Interviewer: The target is Cupin, from Actinomycetes: MAETSGTGLPRILADTSVLAQTHDAAASGAVFRLTMDPRDLDANVIALPAGGTIEDHVGPDLDVLLHIVSGGGVLSTDGGDVRLSPGKLVWLPRRSRRAFAAGPDGLSYLSVHGRKPGLGLSQRPGP

The starting nanobody, numbered sequentially along its chain, is: QVQLQESGGGSVQPGGSLTLSCAASGYTGGIFAMGWFRQAPGKENEGVAAIEAFINETTYADSVKGRFTISRDNAKDTVYLRMNSLKPEDTAIYYCASAKHEYYDFEDFSYWGQGTQVTVSS

Co-folded model of the target and the binder:
Amino acid sequence: MAETSGTGLPRILADTSVLAQTHDAAASGAVFRLTMDPRDLDANVIALPAGGTIEDHVGPDLDVLLHIVSGGGVLSTDGGDVRLSPGKLVWLPRRSRRAFAAGPDGLSYLSVHGRKPGLGLSQRPGP
Amino acid sequence: QVQLQESGGGSVQPGGSLTLSCAASGYTGGIFAMGWFRQAPGKENEGVAAIEAFINETTYADSVKGRFTISRDNAKDTVYLRMNSLKPEDTAIYYCASAKHEYYDFEDFSYWGQGTQVTVSS
Repeated sequence: MAETSGTGLPRILADTSVLAQTHDAAASGAVFRLTMDPRDLDANVIALPAGGTIEDHVGPDLDVLLHIVSGGGVLSTDGGDVRLSPGKLVWLPRRSRRAFAAGPDGLSYLSVHGRKPGLGLSQRPGP
Repeated sequence: QVQLQESGGGSVQPGGSLTLSCAASGYTGGIFAMGWFRQAPGKENEGVAAIEAFINETTYADSVKGRFTISRDNAKDTVYLRMNSLKPEDTAIYYCASAKHEYYDFEDFSYWGQGTQVTVSS
């Protein structure tokens, strides 16, 4: 029987500088995500390759804080475009419109928000 | 724009097996998760299974756990749903869907296929 240790203890979960350097340069997506239960927060590290995008969308009914880890790009909002570079904290109000375009070095960021229900598979309204 | 194409639907007897596949094309960014949803006659859509890109975390509806397996072919941007021990209540149109950003939950699956029919009857 394998035992998992440390699930209830303070621990290092990841090194974001390492995650940003070791992800597949041709791929996009979450390279890290909080998964423990219980938890009050959700957090993701997202990586986009050079020229990758996240298409225009309206965000969740939760405020989101981003921290840009590596690379750069452009955040498009209803208020115009914002240049992204490492070290920046970015505020995304609930239900705000946004899109992301990674620059030539790709883009990675940490996102944090209050816990929302996990992937809900019970019902979906039609298109 | 992202296009999703389901295949593998059909008719089987109770206890039978089917594998659905979903190929994604036409995207210029990433796919953060892919999943399967189904709609039985007279019912609302329900989520069946989902798989996250890169870290391959999977989620299943309670009604299919142990019988269905979602998997992903990273090289071809294709997701599979292997359905074993099929029951008449699994009869539905099955839709492939994908999430376009990292906050994927029910409302964040924004790209949808046309659906493929699965019928389980004797």

Designer: All structures and binding outcomes here are predictions from modelled interfaces, not measurements.

Interviewer: Is the nanobody predicted to bind worse after F32V/Y104G?

Designer: Yes, worse. Both mutations remove aromatic rings, from CDR1 and CDR3. Neither version docks convincingly, so contacts cannot explain the loss.

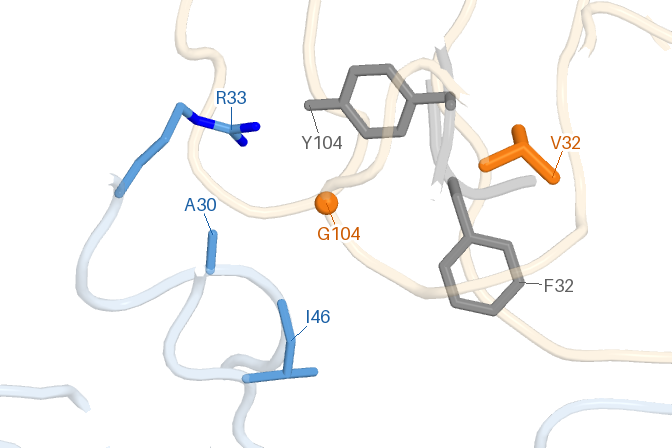
F32V/Y104G is overlaid near target Ala30, Arg33 and Ile46, with old side chains gray, new ones orange and target residues blue. These views use one predicted model apiece and draw its polar contacts as dashes; a bond that most other predictions lack is treated as absent in the text.

Interviewer: Is F106Y likely to make it stickier?

Designer: No, likely unchanged. The CDR3 ring gains a hydroxyl and rests against target Ser122 and Arg124, but the starting design remains the incumbent.

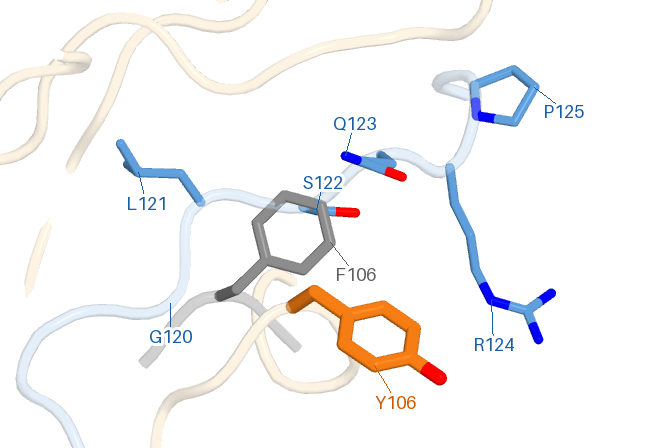
F106Y is shown beside target residues Gly120 through Pro125.

Interviewer: Does the E52R/E102K/D105E variant hold on more tightly?

Designer: Seemingly not; its predicted grip loosens. Two acidic side chains in CDR2 and CDR3 turn basic and another lengthens. With no reliable placement, the cause is unclear.

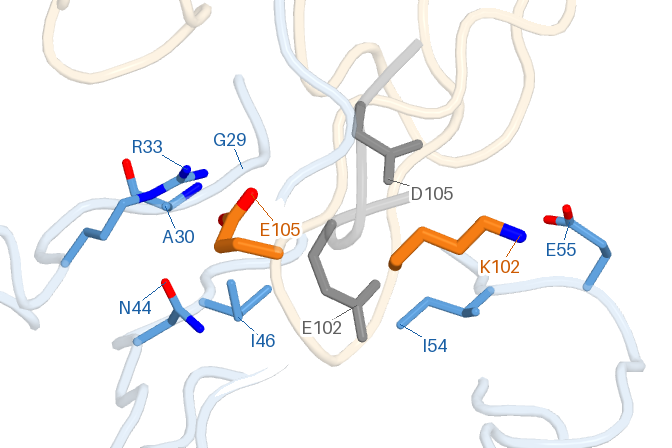
D105E and E102K are overlaid near target Arg33, Ile46, Ile54 and Glu55.

Interviewer: Is predicted binding stronger or weaker with F54L/K100N?

Designer: Stronger, and this becomes the incumbent. The nanobody now settles into place, with CDR2's Leu54 against target Ala27 through Ala30, while CDR3's Asn100 grazes target Ile54 and Glu55. Leucine may fit those small residues better than a rigid ring, though either mutation could be responsible.

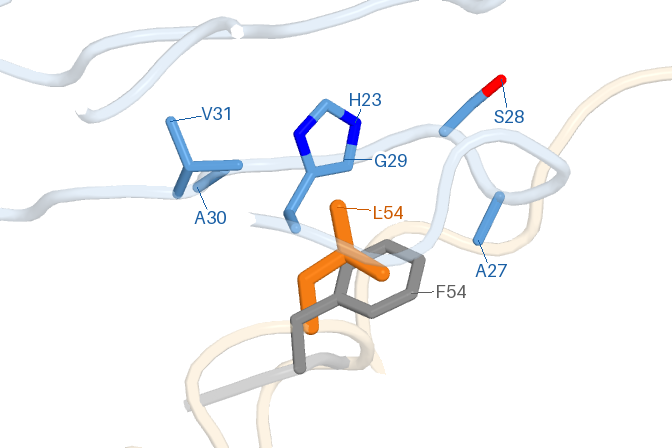
F54L is shown with target His23 and Ala27 through Val31.

Interviewer: Does E52T/S110D make a worse binder?

Designer: No, it is predicted to bind better, and both mutations stay. The binder's Glu52 forms a salt bridge with target Arg33; threonine keeps only the packing. Position 110 in CDR3 makes no lasting contact either way.

Elsewhere, the binder's Tyr103 gains contacts with target Arg33 and Asn44, and its Tyr104 hydrogen-bonds to target Ser111, while its Asp105 loses a salt bridge to target Lys116. The benefit may come from CDR3 resettling.

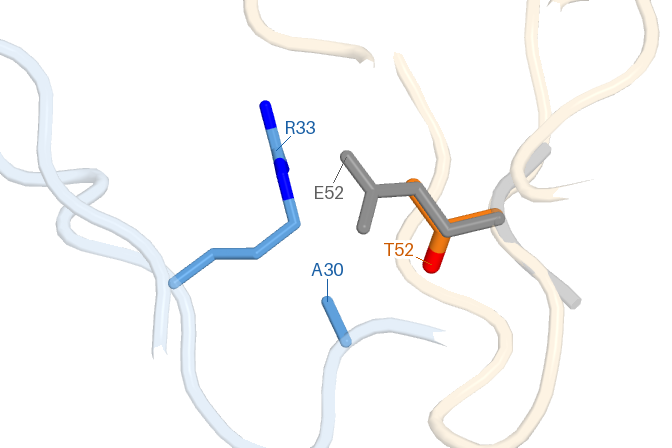
E52T is shown beside target Ala30 and Arg33.

Interviewer: Is D108K/F109A likely to be stickier?

Designer: No, likely far less sticky, with no dependable docking. In the incumbent's CDR3, Asp108 brushes target Arg124 and the backbone of Phe109 hydrogen-bonds to it. Lysine could repel that arginine, and losing the ring could unsettle the loop.

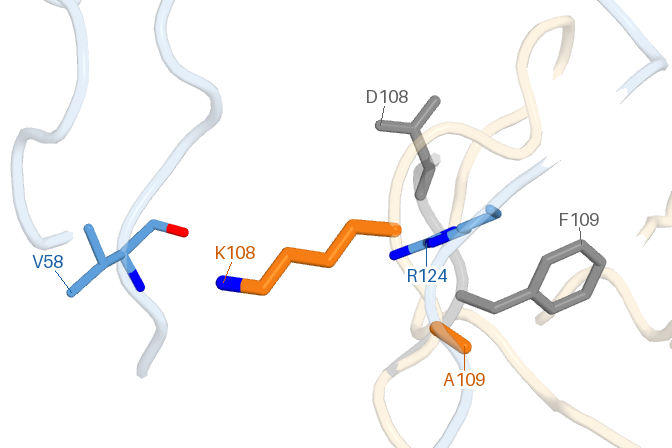
D108K/F109A is laid onto the earlier pose near target Val58 and Arg124.

Interviewer: Does L54F/I55A tighten the hold?

Designer: Seemingly not; the predicted grip loosens sharply. The binder's Leu54 lies against target Ser28 and Gly29, and its Ile55 covers the strand from Val31 to Arg33. Enlarging one and trimming the other plausibly spoils that fit, and the variant finds no convincing position.

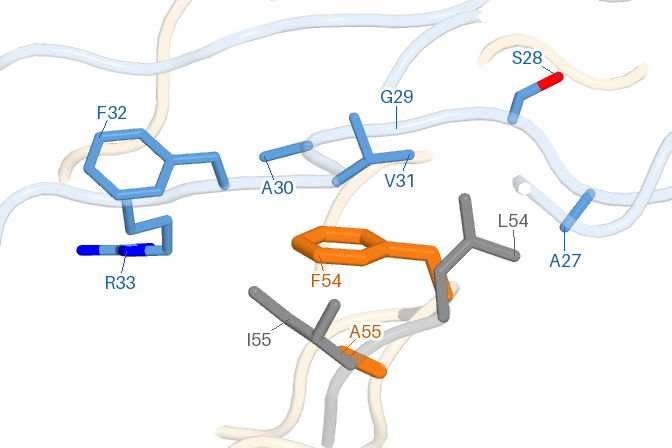
L54F/I55A is shown with target Ala27 through Arg33.

Interviewer: And E57L/E107V: stronger or weaker?

Designer: Much weaker, by prediction, and the docking becomes uncertain. CDR2's Glu57 pairs with target Arg33, while CDR3's Glu107 pairs with target Lys116 and also touches Leu119 and Arg124. Hydrophobic replacements cannot make either salt bridge, which probably explains the loss.

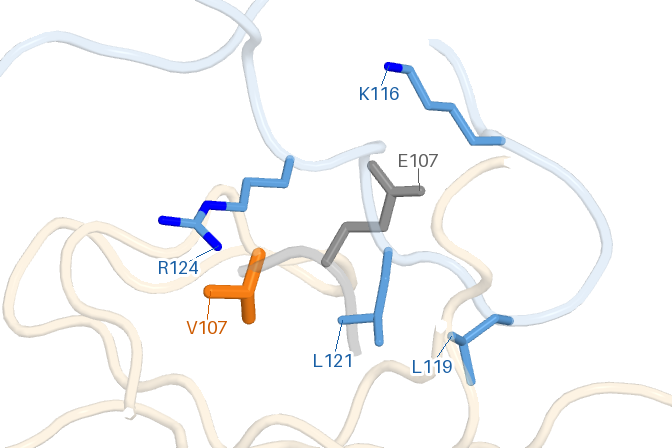
E107V is shown near target Lys116, Leu119, Leu121 and Arg124.

Interviewer: Is it a worse binder after F106W?

Designer: No, it is predicted to bind better, giving a new incumbent. The phenylalanine only skims target Arg124, and the larger tryptophan lightly touches Gly120, Leu121 and Gln123 instead. The binder's Asp105 gains a salt bridge to target Arg115 and its Tyr111 meets target Glu55, although its Ile55 leaves Arg33. With such light direct contact, the gain may be indirect.

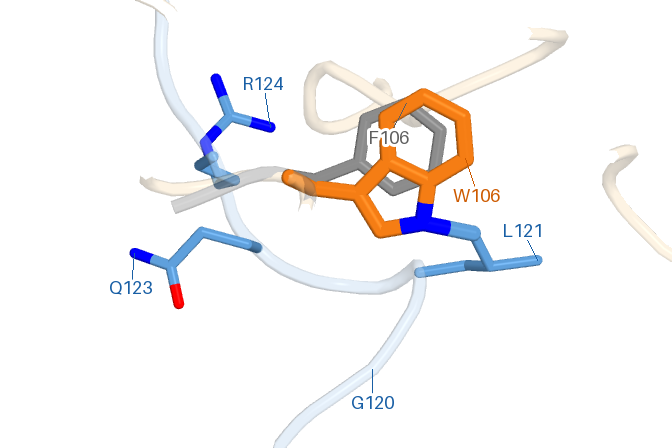
F106W is shown with target Gly120, Leu121, Gln123 and Arg124.

Interviewer: Is A53S/E57D likely to add stickiness?

Designer: No, likely unchanged, so the incumbent stays. In CDR2, Ser53 turns alanine's faint contact into a hydrogen bond with the backbone of target Ser28, and the shorter Asp57 keeps the salt bridge to Arg33. The binder's Ile55 gains packing, but its Tyr104 and Asp105 lose bonds to target Arg33 and Arg115, respectively. These changes may cancel out.

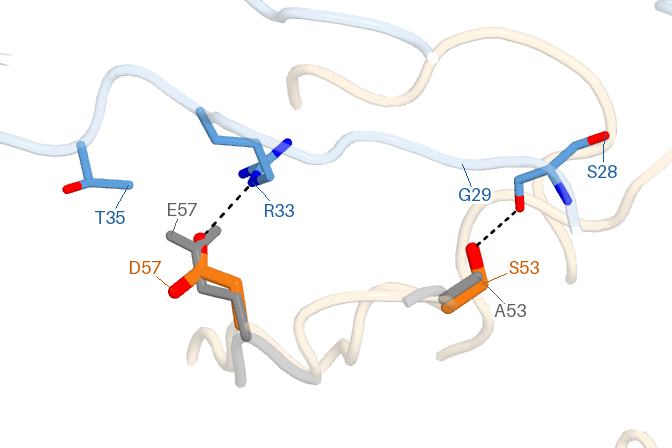
E57D and A53S are shown near target Ser28, Gly29, Arg33 and Thr35.

Interviewer: Does the T52L variant hold on more tightly?

Designer: Seemingly not; the modelled grip is far looser. The binder's Thr52 sits against target Arg33, and with leucine there no clear binding position emerges. The extra bulk may not fit the loop in its present form.

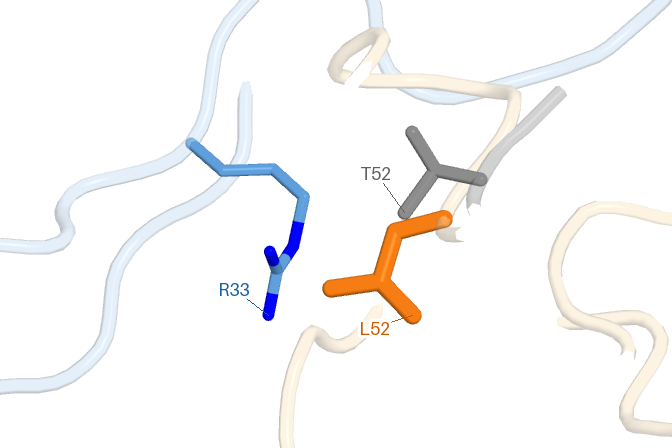
T52L is laid onto the earlier pose beside target Arg33.

Interviewer: Pick the word for T52L/N56G/A99I: stronger or weaker?

Designer: Stronger, in the prediction, and all three are carried forward. The nanobody shifts, and Leu52 now rests on target Arg33 as threonine did. Position 56 stays out of steady contact, while CDR3's Ile99 just reaches target Leu119, where alanine made no lasting contact.

The binder's Leu54 adds target Asp24 and Val31, and its Ile55 forms a backbone-to-backbone hydrogen bond with Ala30. Its Phe32 leaves target Ile46 and Leu48, and its Glu57 loses packing on Arg33. So leucine at 52 depends on its company. Glycine's flexibility may let CDR2 accommodate it, but Ile99 could matter too.

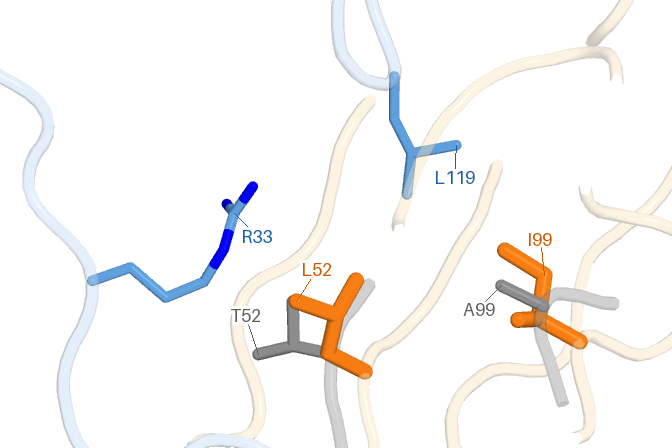
T52L and A99I are shown with target Arg33 and Leu119.

Interviewer: Is it a worse binder after L54F/G56N/D108E?

Designer: Yes, it is predicted to be far worse. The binder's Phe54 touches target Ala30 but loses leucine's contacts with His23, Asp24 and Ser28. Asn56, like glycine, has no steady partner, and Glu108 loses aspartate's slight contact with target Lys116.

The binder's Glu102 gains target Tyr109, but its Ile55 loses the Ala30 backbone bond and target Phe32, and its Tyr103 leaves His57. A disturbed CDR2 seems likely, though no one mutation can be blamed.

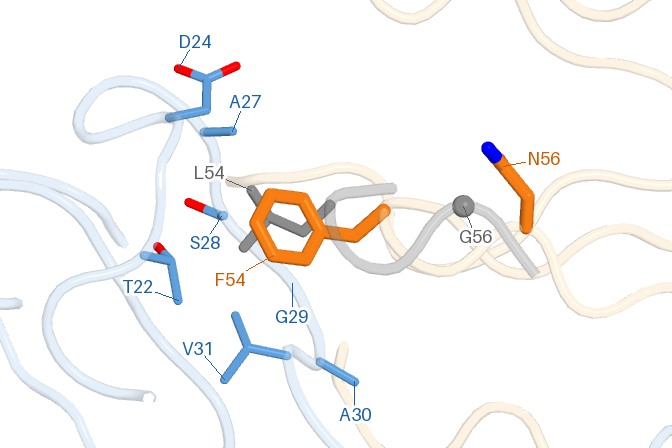
L54F and G56N are shown near target Thr22, Asp24 and Ala27 through Val31.

Interviewer: Is Y104F likely to make it stickier?

Designer: No, likely less sticky. CDR3's Tyr104 hydrogen-bonds to the backbone of target Ala30 and lies against Ala30 and Arg33. Without the hydroxyl, the ring sits by target Pro60, Val64 and His113 instead. The binder's Phe32 regains target Leu48, but its Leu54 loses Asp24. As this is the only mutation, the hydroxyl appears to anchor the ring.

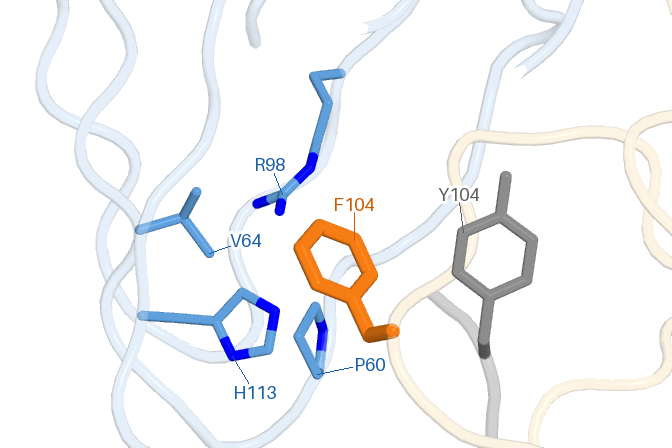
Y104F is overlaid near target Pro60, Val64, Arg98 and His113.

Interviewer: Does T28P/F109L give a tighter hold?

Designer: Seemingly not; the predicted hold is much weaker. In CDR1, proline loses threonine's light touch on target Thr53. In CDR3, Phe109 rests on target Leu119, whereas leucine merely grazes Arg124.

The binder's Glu102 trades packing on target Ile46 and Ile54 for a salt bridge to Arg98, and its Tyr103 moves from Arg98 to Val58 and Gly59. The ring may help organize CDR3, though proline could also contribute to the loss.

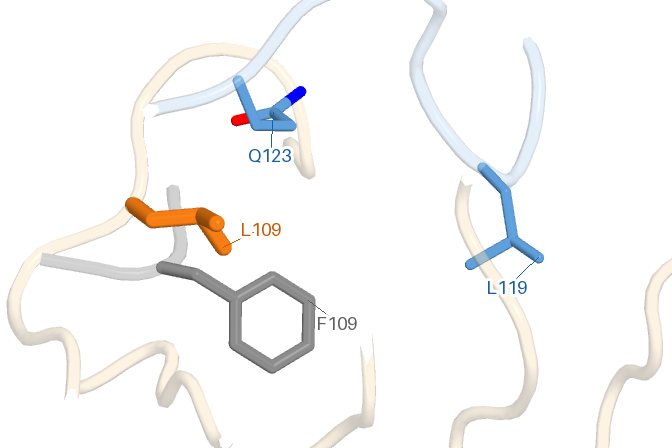
F109L is shown beside target Leu119 and Gln123.

Interviewer: Which design comes out best overall?

Designer: The incumbent from step 12, which has a confidently modelled interface and is predicted to bind far better than the start. It carries E52L/F54L/N56G/A99I/K100N/F106W/S110D: QVQLQESGGGSVQPGGSLTLSCAASGYTGGIFAMGWFRQAPGKENEGVAAILALIGETTYADSVKGRFTISRDNAKDTVYLRMNSLKPEDTAIYYCASINHEYYDWEDFDYWGQGTQVTVSS

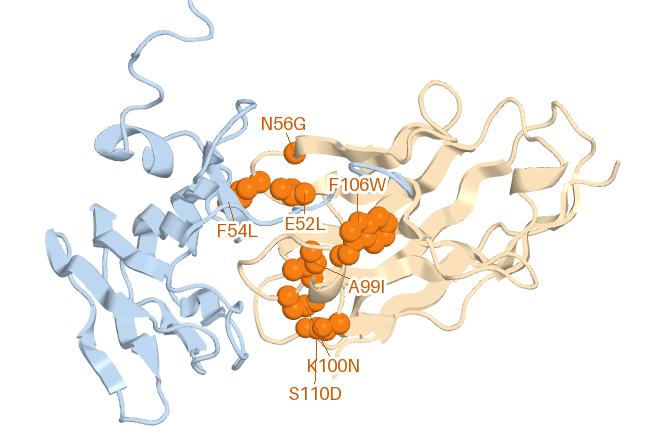
The final complex shows the target in pale blue, the binder in pale orange and side chains differing from the start as orange spheres.

Interviewer: What does this target want from a binder?

Designer: In CDR2, the predictions favor aliphatic side chains at 54 and 55, covering parts of the target between His23 and Phe32, and an acid at 57 facing Arg33. Leucine at 52 is favored only in the company of Gly56 and Ile99.

In CDR3, they favor tyrosine at 104 for the target's Ala30 backbone and tryptophan at 106 by Gly120, with Phe109 on Leu119. The binder's Glu102 and Tyr103 engage target His57, with Tyr103 also bonding to Arg98, while its Asp105 pairs with Lys116.

They argue against removing the hydroxyl at 104 or introducing Leu52 alone. Less certainly, since these mutations come in combinations, they disfavor phenylalanine at 54, smaller side chains at 55 and 109, and hydrophobic replacements for the acids at 57 and 107.